# Reading the interface of a minibinder against CnrH

The target is CnrH, a bacterial sigma factor that directs RNA polymerase to promoters. Its binding site is mostly helical, with a few loop residues, and mixes aliphatic and aromatic surface with charged side chains, notably arginines.

Target sequence: MEHIGTTDAELLTRLADGDQQALALIFDRHAAAVTRYAWALAPTRMDVEEVVQDTFLTAWRKASTITIAQTSMLPWLLVTCRYLAFNANRKQARNRADTLTESDRAHRAGLGGGTERADQAREELRWVMDEIERLEPVDRQICELCLVEGRPYQEVADALGLSVGAVKQRVSRNRARLRKAVTVDEN

Starting binder, 87 residues: GPMTRAEIKAKYAKRFKALLKELDKDFAALFKEYQRRLKEAGDGASGEEIREITQDYEDDVDDDLKDFQMDFGLALLLRAYALLLAQ

Backbone model:
């Protein structure tokens, strides 16, 4: 009942008037998509949560200036999310350059995130390298050319003596195997 | 032979930038179609019609994000590899 007929433009007007319930409704409606985008863009899991939160807080702060006519607010949220994710990436790159004392900070209460990220990245890479080593030579080449280098499928098909359909099928299969290798998956 | 650290970092940046560019093009196309459907429905469209058109758009955007997330798994792998080589 509450969400039938209620547009994002209506919610944004309520938000500009200080209605915090409108922020919660906008969040409920769009948080999944914003989180998915932030997850792809941000460098760490902690940064994802911060970027998502900051995206919606920015919408609240700027509510009176946002113009979306009668369209979805999602494009505005995604542009904002991308900006905030890129700021997080630059901040993390600077912190890594500054963190010759990262191990010193790891001794403080639960601030060992940098070491855990490095260990997790090493484990994820080892798992994927093991999986790549088990591939047939043609599948290894497809992973390199299609997934890592992003070459057009027709170019790769020509180079490997395969049909485009065969390349597409192998790409899909190999992508799924590599995705599983870099994520914790409870299939 | 094996790729150097510099080559890996360059491929990560290049691949990630290409994925974002593809996503930007898809988002623009989806929004254009969304606006076209809203205009075709016209001022007389019910709230339910507008919501359905809007939901279809949001679902399509989420599908693109799911595809981007799947391709992103490889970009994350290259990022992790670059971090390990930086040690």
């Amino acid at each position: 009942m509450e969400h039938i007929g209620t547009t994002d433009a209506e919610l944004l007007t309520r938000l500009a008037d200080g209605d915090q319930q409108a922020l919660a409704l906008i969040f409920d409606r769009h948080a999944a998509a914003v989180t998915r985008y932030a997850w792809a863009l941000a460098p760490t899991r902690m940064d994802v949560e911060e970027v998502v939160q900051d995206t919606f807080l920015t919408a609240w702060r700027k509510a009176s200036t946002i113009t979306i006519a009668q369209t979805s607010m999602l494009p505005w949220l995604l542009v904002t999310c991308r900006y905030l994710a890129f700021n997080a990436n630059r901040k993390q790159a600077r912190n890594r350059a500054d963190t010759l004392t990262e191990s010193d900070r790891a001794h403080r209460a639960g601030l060992g995130g940098g070491t855990e990220r490095a260990d997790q990245a090493r484990e994820e890479l080892r798992w994927v390298m093991d999986e790549i080593e088990r591939l047939e030579p043609v599948d290894r080449q497809i992973c390199e050319l299609c997934l890592v280098e992003g070459r057009p499928y027709q170019e790769v098909a020509d180079a490997l003596g395969l049909s485009v359909g065969a390349v597409k099928q192998r790409v899909s299969r190999n992508r799924a195997r590599l995705r599983k290798a870099v994520t914790v998956d409870e299939n | 032979g094996p790729m150097t650290r510099a080559e890996i970092k360059a491929k990560y940046a290049k691949r990630f930038k290409a994925l974002l560019k593809e996503l930007d093009k898809d988002f623009a196309a989806l929004f254009k179609e969304y606006q076209r459907r809203l205009k075709e429905a016209g001022d007389g469209a019910s709230g339910e019609e507008i919501r359905e058109i809007t939901q279809d758009y949001e679902d399509d955007v989420d599908d693109d994000l799911k595809d981007f997330q799947m391709d992103f798994g490889l970009a994350l792998l290259l990022r992790a590899y670059a971090l390990l080589l930086a040690q």

The binder meets the target with two helices, and each variant is made from, and compared with, the best design so far. All structures and binding outcomes here are computational estimates, and none has been measured.

## Variant 1: V61I+L65E+D71L

The V61I+L65E+D71L form is predicted to grip the target far less tightly. On the binder's second helix, Val61 originally touches target Leu74, Leu65 rests against target Ala33, Arg36 and Tyr37, and Asp71 pairs with target Arg175. The variant cannot be placed reliably. Burying a carboxylate and losing a salt bridge are both plausible costs, but their effects are not separated.

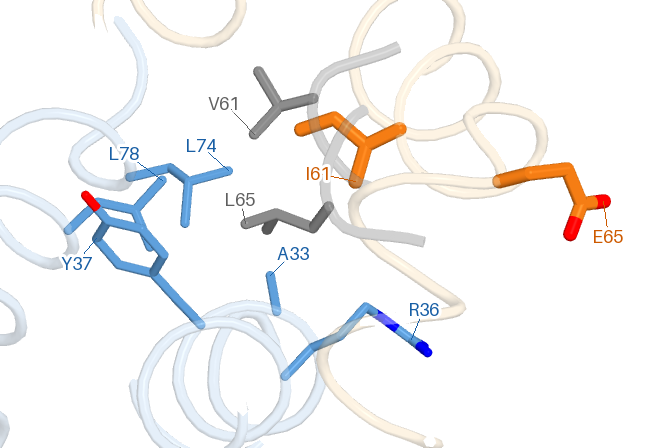
L65E and V61I overlaid on the earlier pose near target Ala33, Arg36, Tyr37 and Leu74, with old side chains gray, new ones orange and target residues blue. Only one of the repeated predictions is pictured each time, with dashes for its possible hydrogen bonds; the text follows the consensus of the predictions, so the two can differ.

## Variant 2: R51W

The R51W variant is predicted to bind far worse. Binder Arg51, on the second helix, has no consistent target partner in the starting design, and with tryptophan there is no dependable model of the complex. The contacts do not explain this loss.

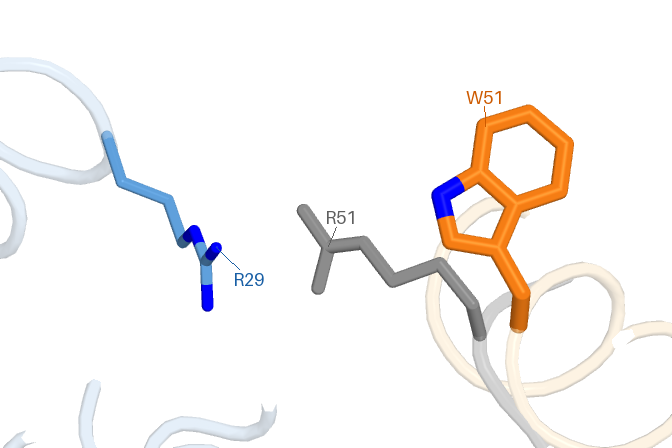
R51W overlaid on the earlier pose, with target Arg29.

## Variant 3: F68W

For F68W, the computed verdict is weaker binding. Binder Phe68, on the second helix, lies against target Tyr37 and Ala40, whereas tryptophan finds no lasting contact. The binder shifts, its Arg15 gaining a hydrogen bond to the backbone of target Cys146 and its Leu77 leaving target Val128. The indole probably fits this spot poorly.

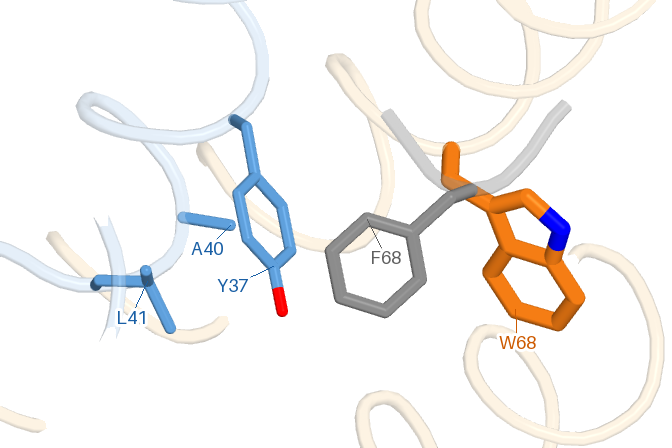
F68W with target Tyr37, Ala40 and Leu41.

## Variant 4: E58Y

Carrying E58Y, the binder forms a far weaker predicted interaction than the best design so far. Its second-helix Glu58 hydrogen-bonds to target Ser72 and touches target Leu74, despite the nearby negative charge of target Asp8. Tyrosine removes that repulsion yet yields no convincing placement, suggesting that glutamate's fit and hydrogen bond matter more.

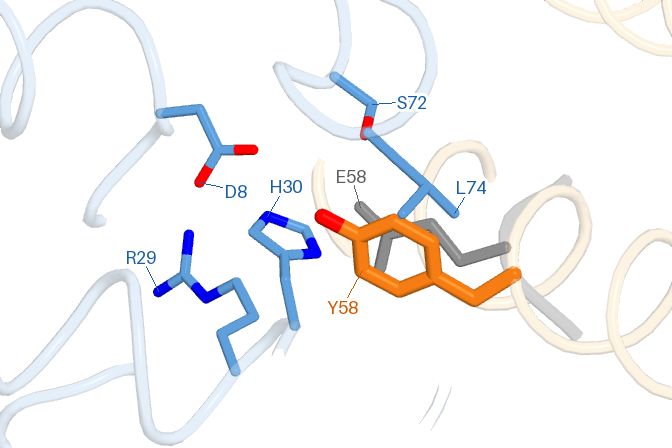
E58Y overlaid on the earlier pose near target Asp8, Ser72 and Leu74.

## Variant 5: L20E+F68W+L78V

With L20E+F68W+L78V, modelled binding comes out far weaker, and the complex is poorly defined. Binder Leu20, on the first helix, had contacted target Leu41, Arg82 and Phe86, while binder Leu78, on the second, met target Val148. F68W is already unfavorable alone. Charging one leucine site and shortening the other may add to the damage.

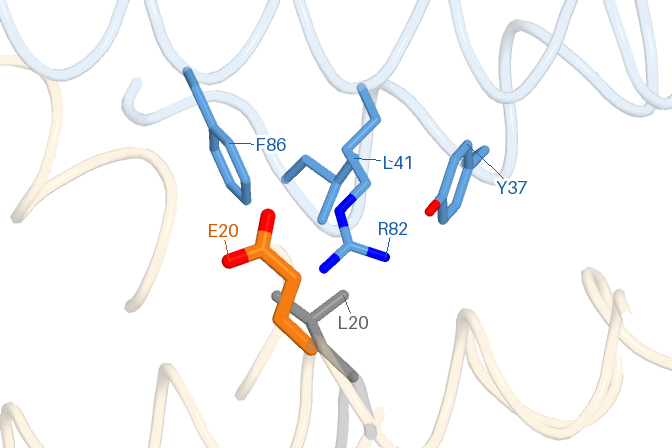
L20E overlaid on the earlier pose near target Tyr37, Leu41, Arg82 and Phe86.

## Variant 6: L76R

Introducing L76R greatly increases predicted affinity. Leu76, on the binder's second helix, has no regular partner, but arginine hydrogen-bonds to the backbone of target Ala42 and Pro43. Its long side chain probably reaches carbonyls left exposed where a target helix ends. Binder Leu77 also picks up target Glu124, and L76R is carried forward.

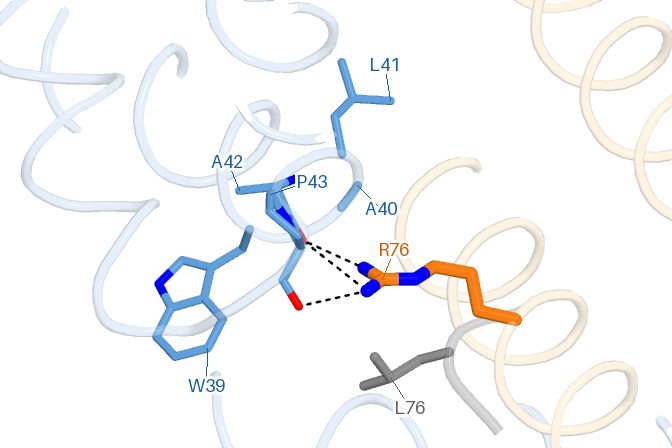
L76R beside target Trp39 through Pro43.

## Variant 7: Y12S+Y34F+F68V

The Y12S+Y34F+F68V form is expected to hold the target less tightly. On the binder's first helix, position 12 has no stable target contact either way. Binder Tyr34 touches target Thr71 and hydrogen-bonds to the Ser72 backbone, while phenylalanine, lacking the hydroxyl, meets target Gln70 instead. Binder Val68 loses the ring's contacts with target Tyr37, Ala40 and Leu41. Either loss could contribute.

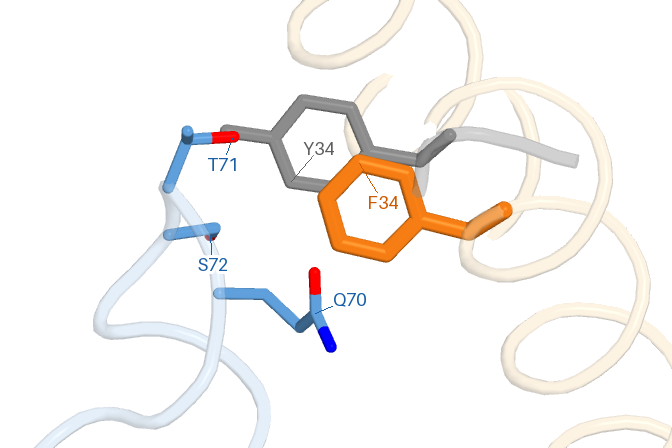
Y34F with target Gln70, Thr71 and Ser72.

## Variant 8: K66V

The K66V variant is predicted to bind about as well as the best design so far. Binder Lys66, on the second helix, leans against the like-charged target Arg36. Valine keeps that contact without the charge and adds target Arg179, but this apparent tidying brings no clear benefit and is not kept.

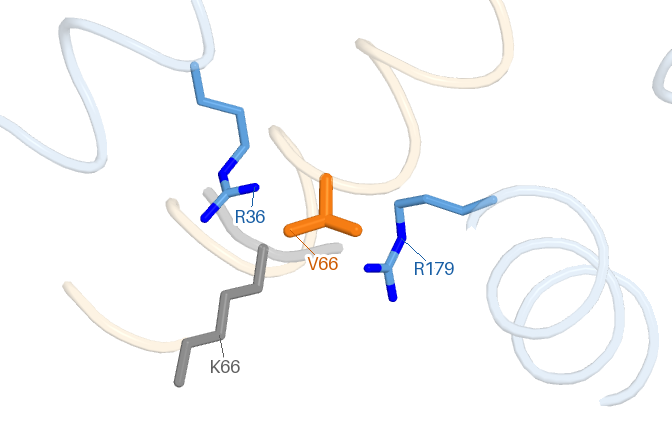
K66V with target Arg36 and Arg179.

## Variant 9: L65N

For L65N, computed binding worsens sharply. Binder Leu65 sits among target Ala33, Arg36, Tyr37 and Leu78, and with asparagine no trustworthy arrangement emerges. A polar amide presumably pays to shed its water here while replacing little of leucine's hydrophobic packing.

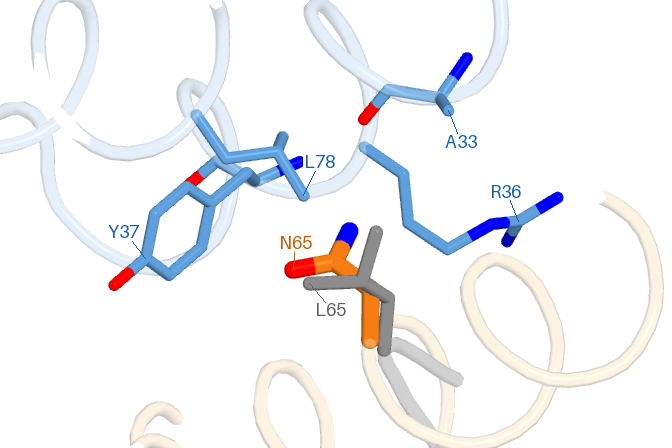
L65N overlaid on the earlier pose near target Ala33, Arg36, Tyr37 and Leu78.

## Variant 10: M70F

Carrying M70F, the binder makes a stronger predicted interaction. Its second-helix Met70 touches only target Arg179, whereas phenylalanine also reaches target Leu147, Arg175, Leu178 and Val182. The broad ring seems well suited to a surface of aliphatic side chains and arginine stems. Binder Gln69 also gains a hydrogen bond to target Arg36. M70F is kept alongside L76R.

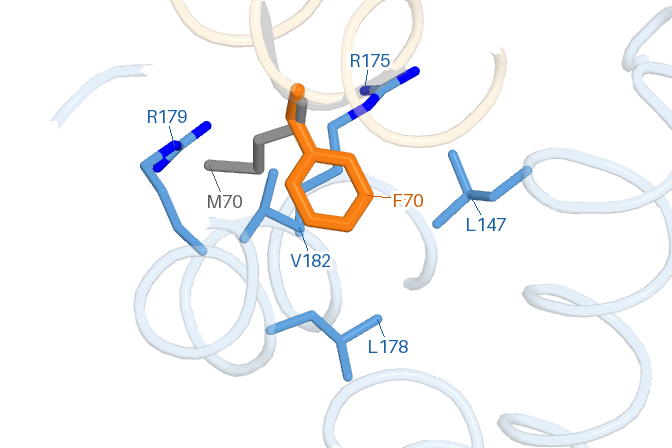
M70F, with the old binder overlaid on the new pose, near target Leu147, Arg175, Leu178, Arg179 and Val182.

## Variant 11: L65R

With L65R, predicted binding comes out far weaker, and the binder has no well-defined position. Arginine would bring extra length and a positive charge into leucine's seat beside target Arg36 and Tyr37. Together with the asparagine and glutamate variants, this suggests that binder position 65 needs a nonpolar side chain.

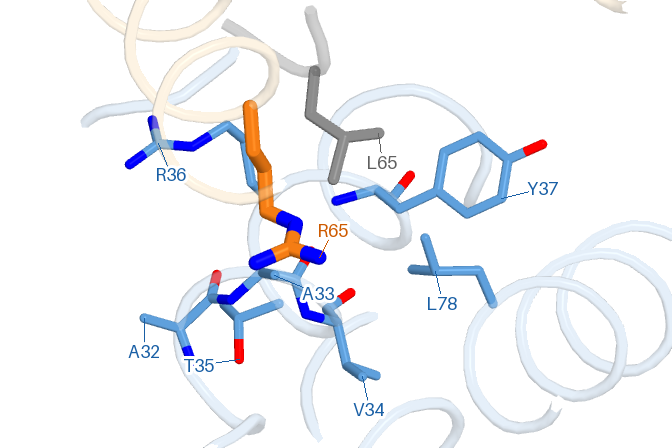
L65R overlaid on the earlier pose near target Ala32 through Tyr37 and Leu78.

## Variant 12: K9I+L23Q+R76A

Introducing K9I+L23Q+R76A lowers predicted affinity. On the binder's first helix, position 9 makes no persistent target contact before or after. Binder Gln23 keeps leucine's contact with target Tyr37 and adds hydrogen bonds to it and to target Arg82. Binder Ala76, however, loses arginine's bonds to the backbone of target Ala40 and Ala42. That is the likeliest cost, though it is not isolated.

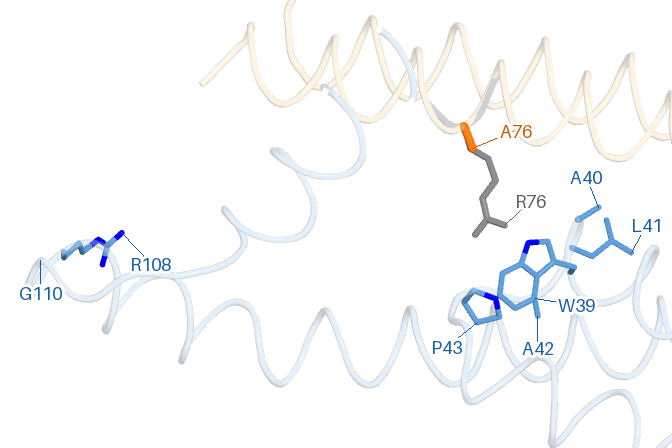
R76A with target Trp39 through Pro43, Arg108 and Gly110.

## Variant 13: F72V+G73F+L84S

The F72V+G73F+L84S form is predicted to grip more tightly. All three mutations lie on the binder's second helix. Val72 still touches target Ala40, and Ser84 still touches target Ala118. Where Gly73 had no consistent partner, Phe73 rests against target Trp39 and Val184. The added ring is an appealing explanation, perhaps helped by its smaller neighbor, but the gain belongs to the set, and all three are carried forward.

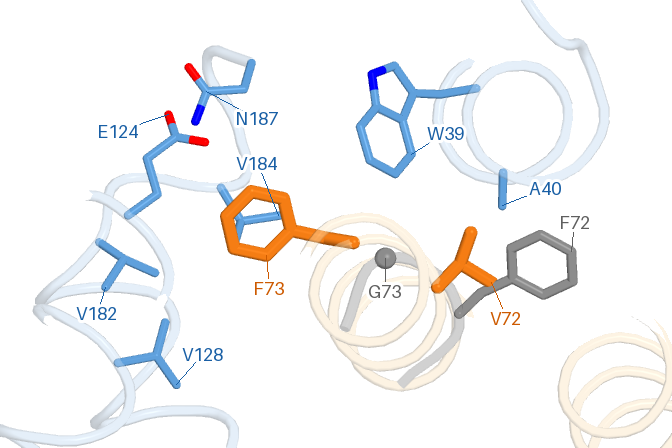
G73F and F72V with target residues including Trp39, Ala40 and Val184.

## Variant 14: D24Y+F31S+V72F

The D24Y+F31S+V72F variant is predicted to bind far worse. On the binder's first helix, Tyr24 trades aspartate's salt bridge with target Arg82 for packing on that arginine and hydrogen bonds to it and target Tyr37. Binder Ser31 loses phenylalanine's contact with target Pro75, while the restored Phe72 still meets target Ala40. Binder Phe16 and Leu20 also lose contacts, so the combination may loosen the first helix.

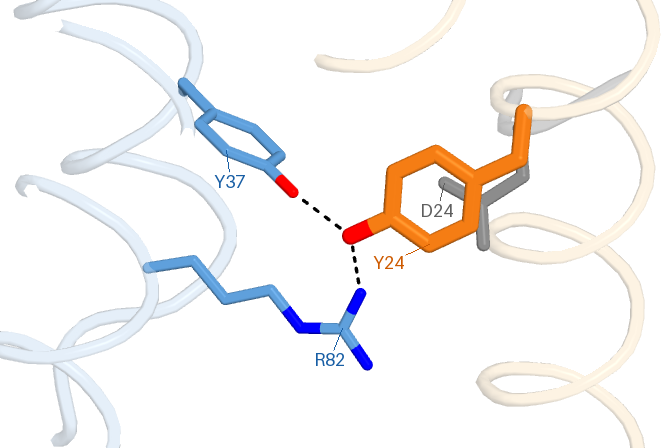
D24Y with target Tyr37 and Arg82.

## Variant 15: L23R+F73I+R76P

For L23R+F73I+R76P, the computed verdict is much weaker binding. Binder Leu23 had touched target Tyr37, Phe73 had covered target Trp39 and Val184, and Arg76 had bonded to the target backbone at Trp39, Ala40 and Ala42. None of the replacements holds a contact, and the binder shifts. Proline may also distort the second helix, though no single mutation can be blamed.

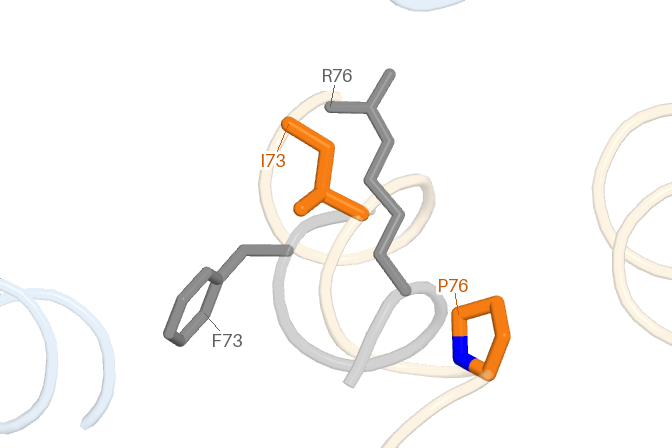
R76P and F73I, with the old binder overlaid on the new pose and no target residue close enough to draw.

## The best design

Variant 13 is the best overall, carrying M70F+F72V+G73F+L76R+L84S relative to the start. It is predicted to bind far better than the starting design, and its interface is modelled with confidence.

Its sequence: GPMTRAEIKAKYAKRFKALLKELDKDFAALFKEYQRRLKEAGDGASGEEIREITQDYEDDVDDDLKDFQFDVFLARLLRAYALSLAQ

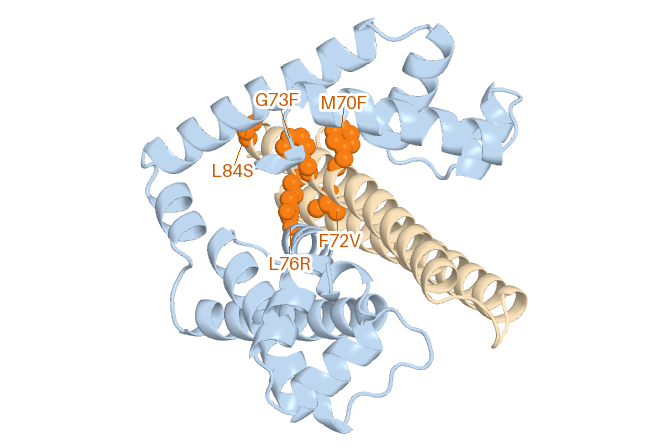
The whole final complex, with the target pale blue, the binder pale orange and side chains that differ from the start as orange spheres.

## What this target wants

The predictions favor nonpolar packing against the target helix bearing Tyr37, with leucine at binder position 65 and phenylalanine at 68. They also favor arginine at binder position 76, donating hydrogen bonds to the backbone where that helix ends, and phenylalanine at 70, against the patch around target Leu178 and Arg179. Binder Glu58 is worth keeping beside target Ser72.

Support for other positions comes only from combined mutations. These favor binder Phe73 over target Trp39, accompanied by binder Val72 and Ser84. They also argue for preserving the binder's hydrophobic Leu20 and Phe31, the hydroxyl of its Tyr34, and the salt bridges from its Asp24 and Asp71 to target Arg82 and Arg175.

In the binder, the predictions disfavor polar or charged residues at 65, tryptophan at 51 or 68, tyrosine at 58, and probably valine at 68 and alanine or proline at 76. Removing a like-charge pairing brings no predicted gain at either 58 or 66.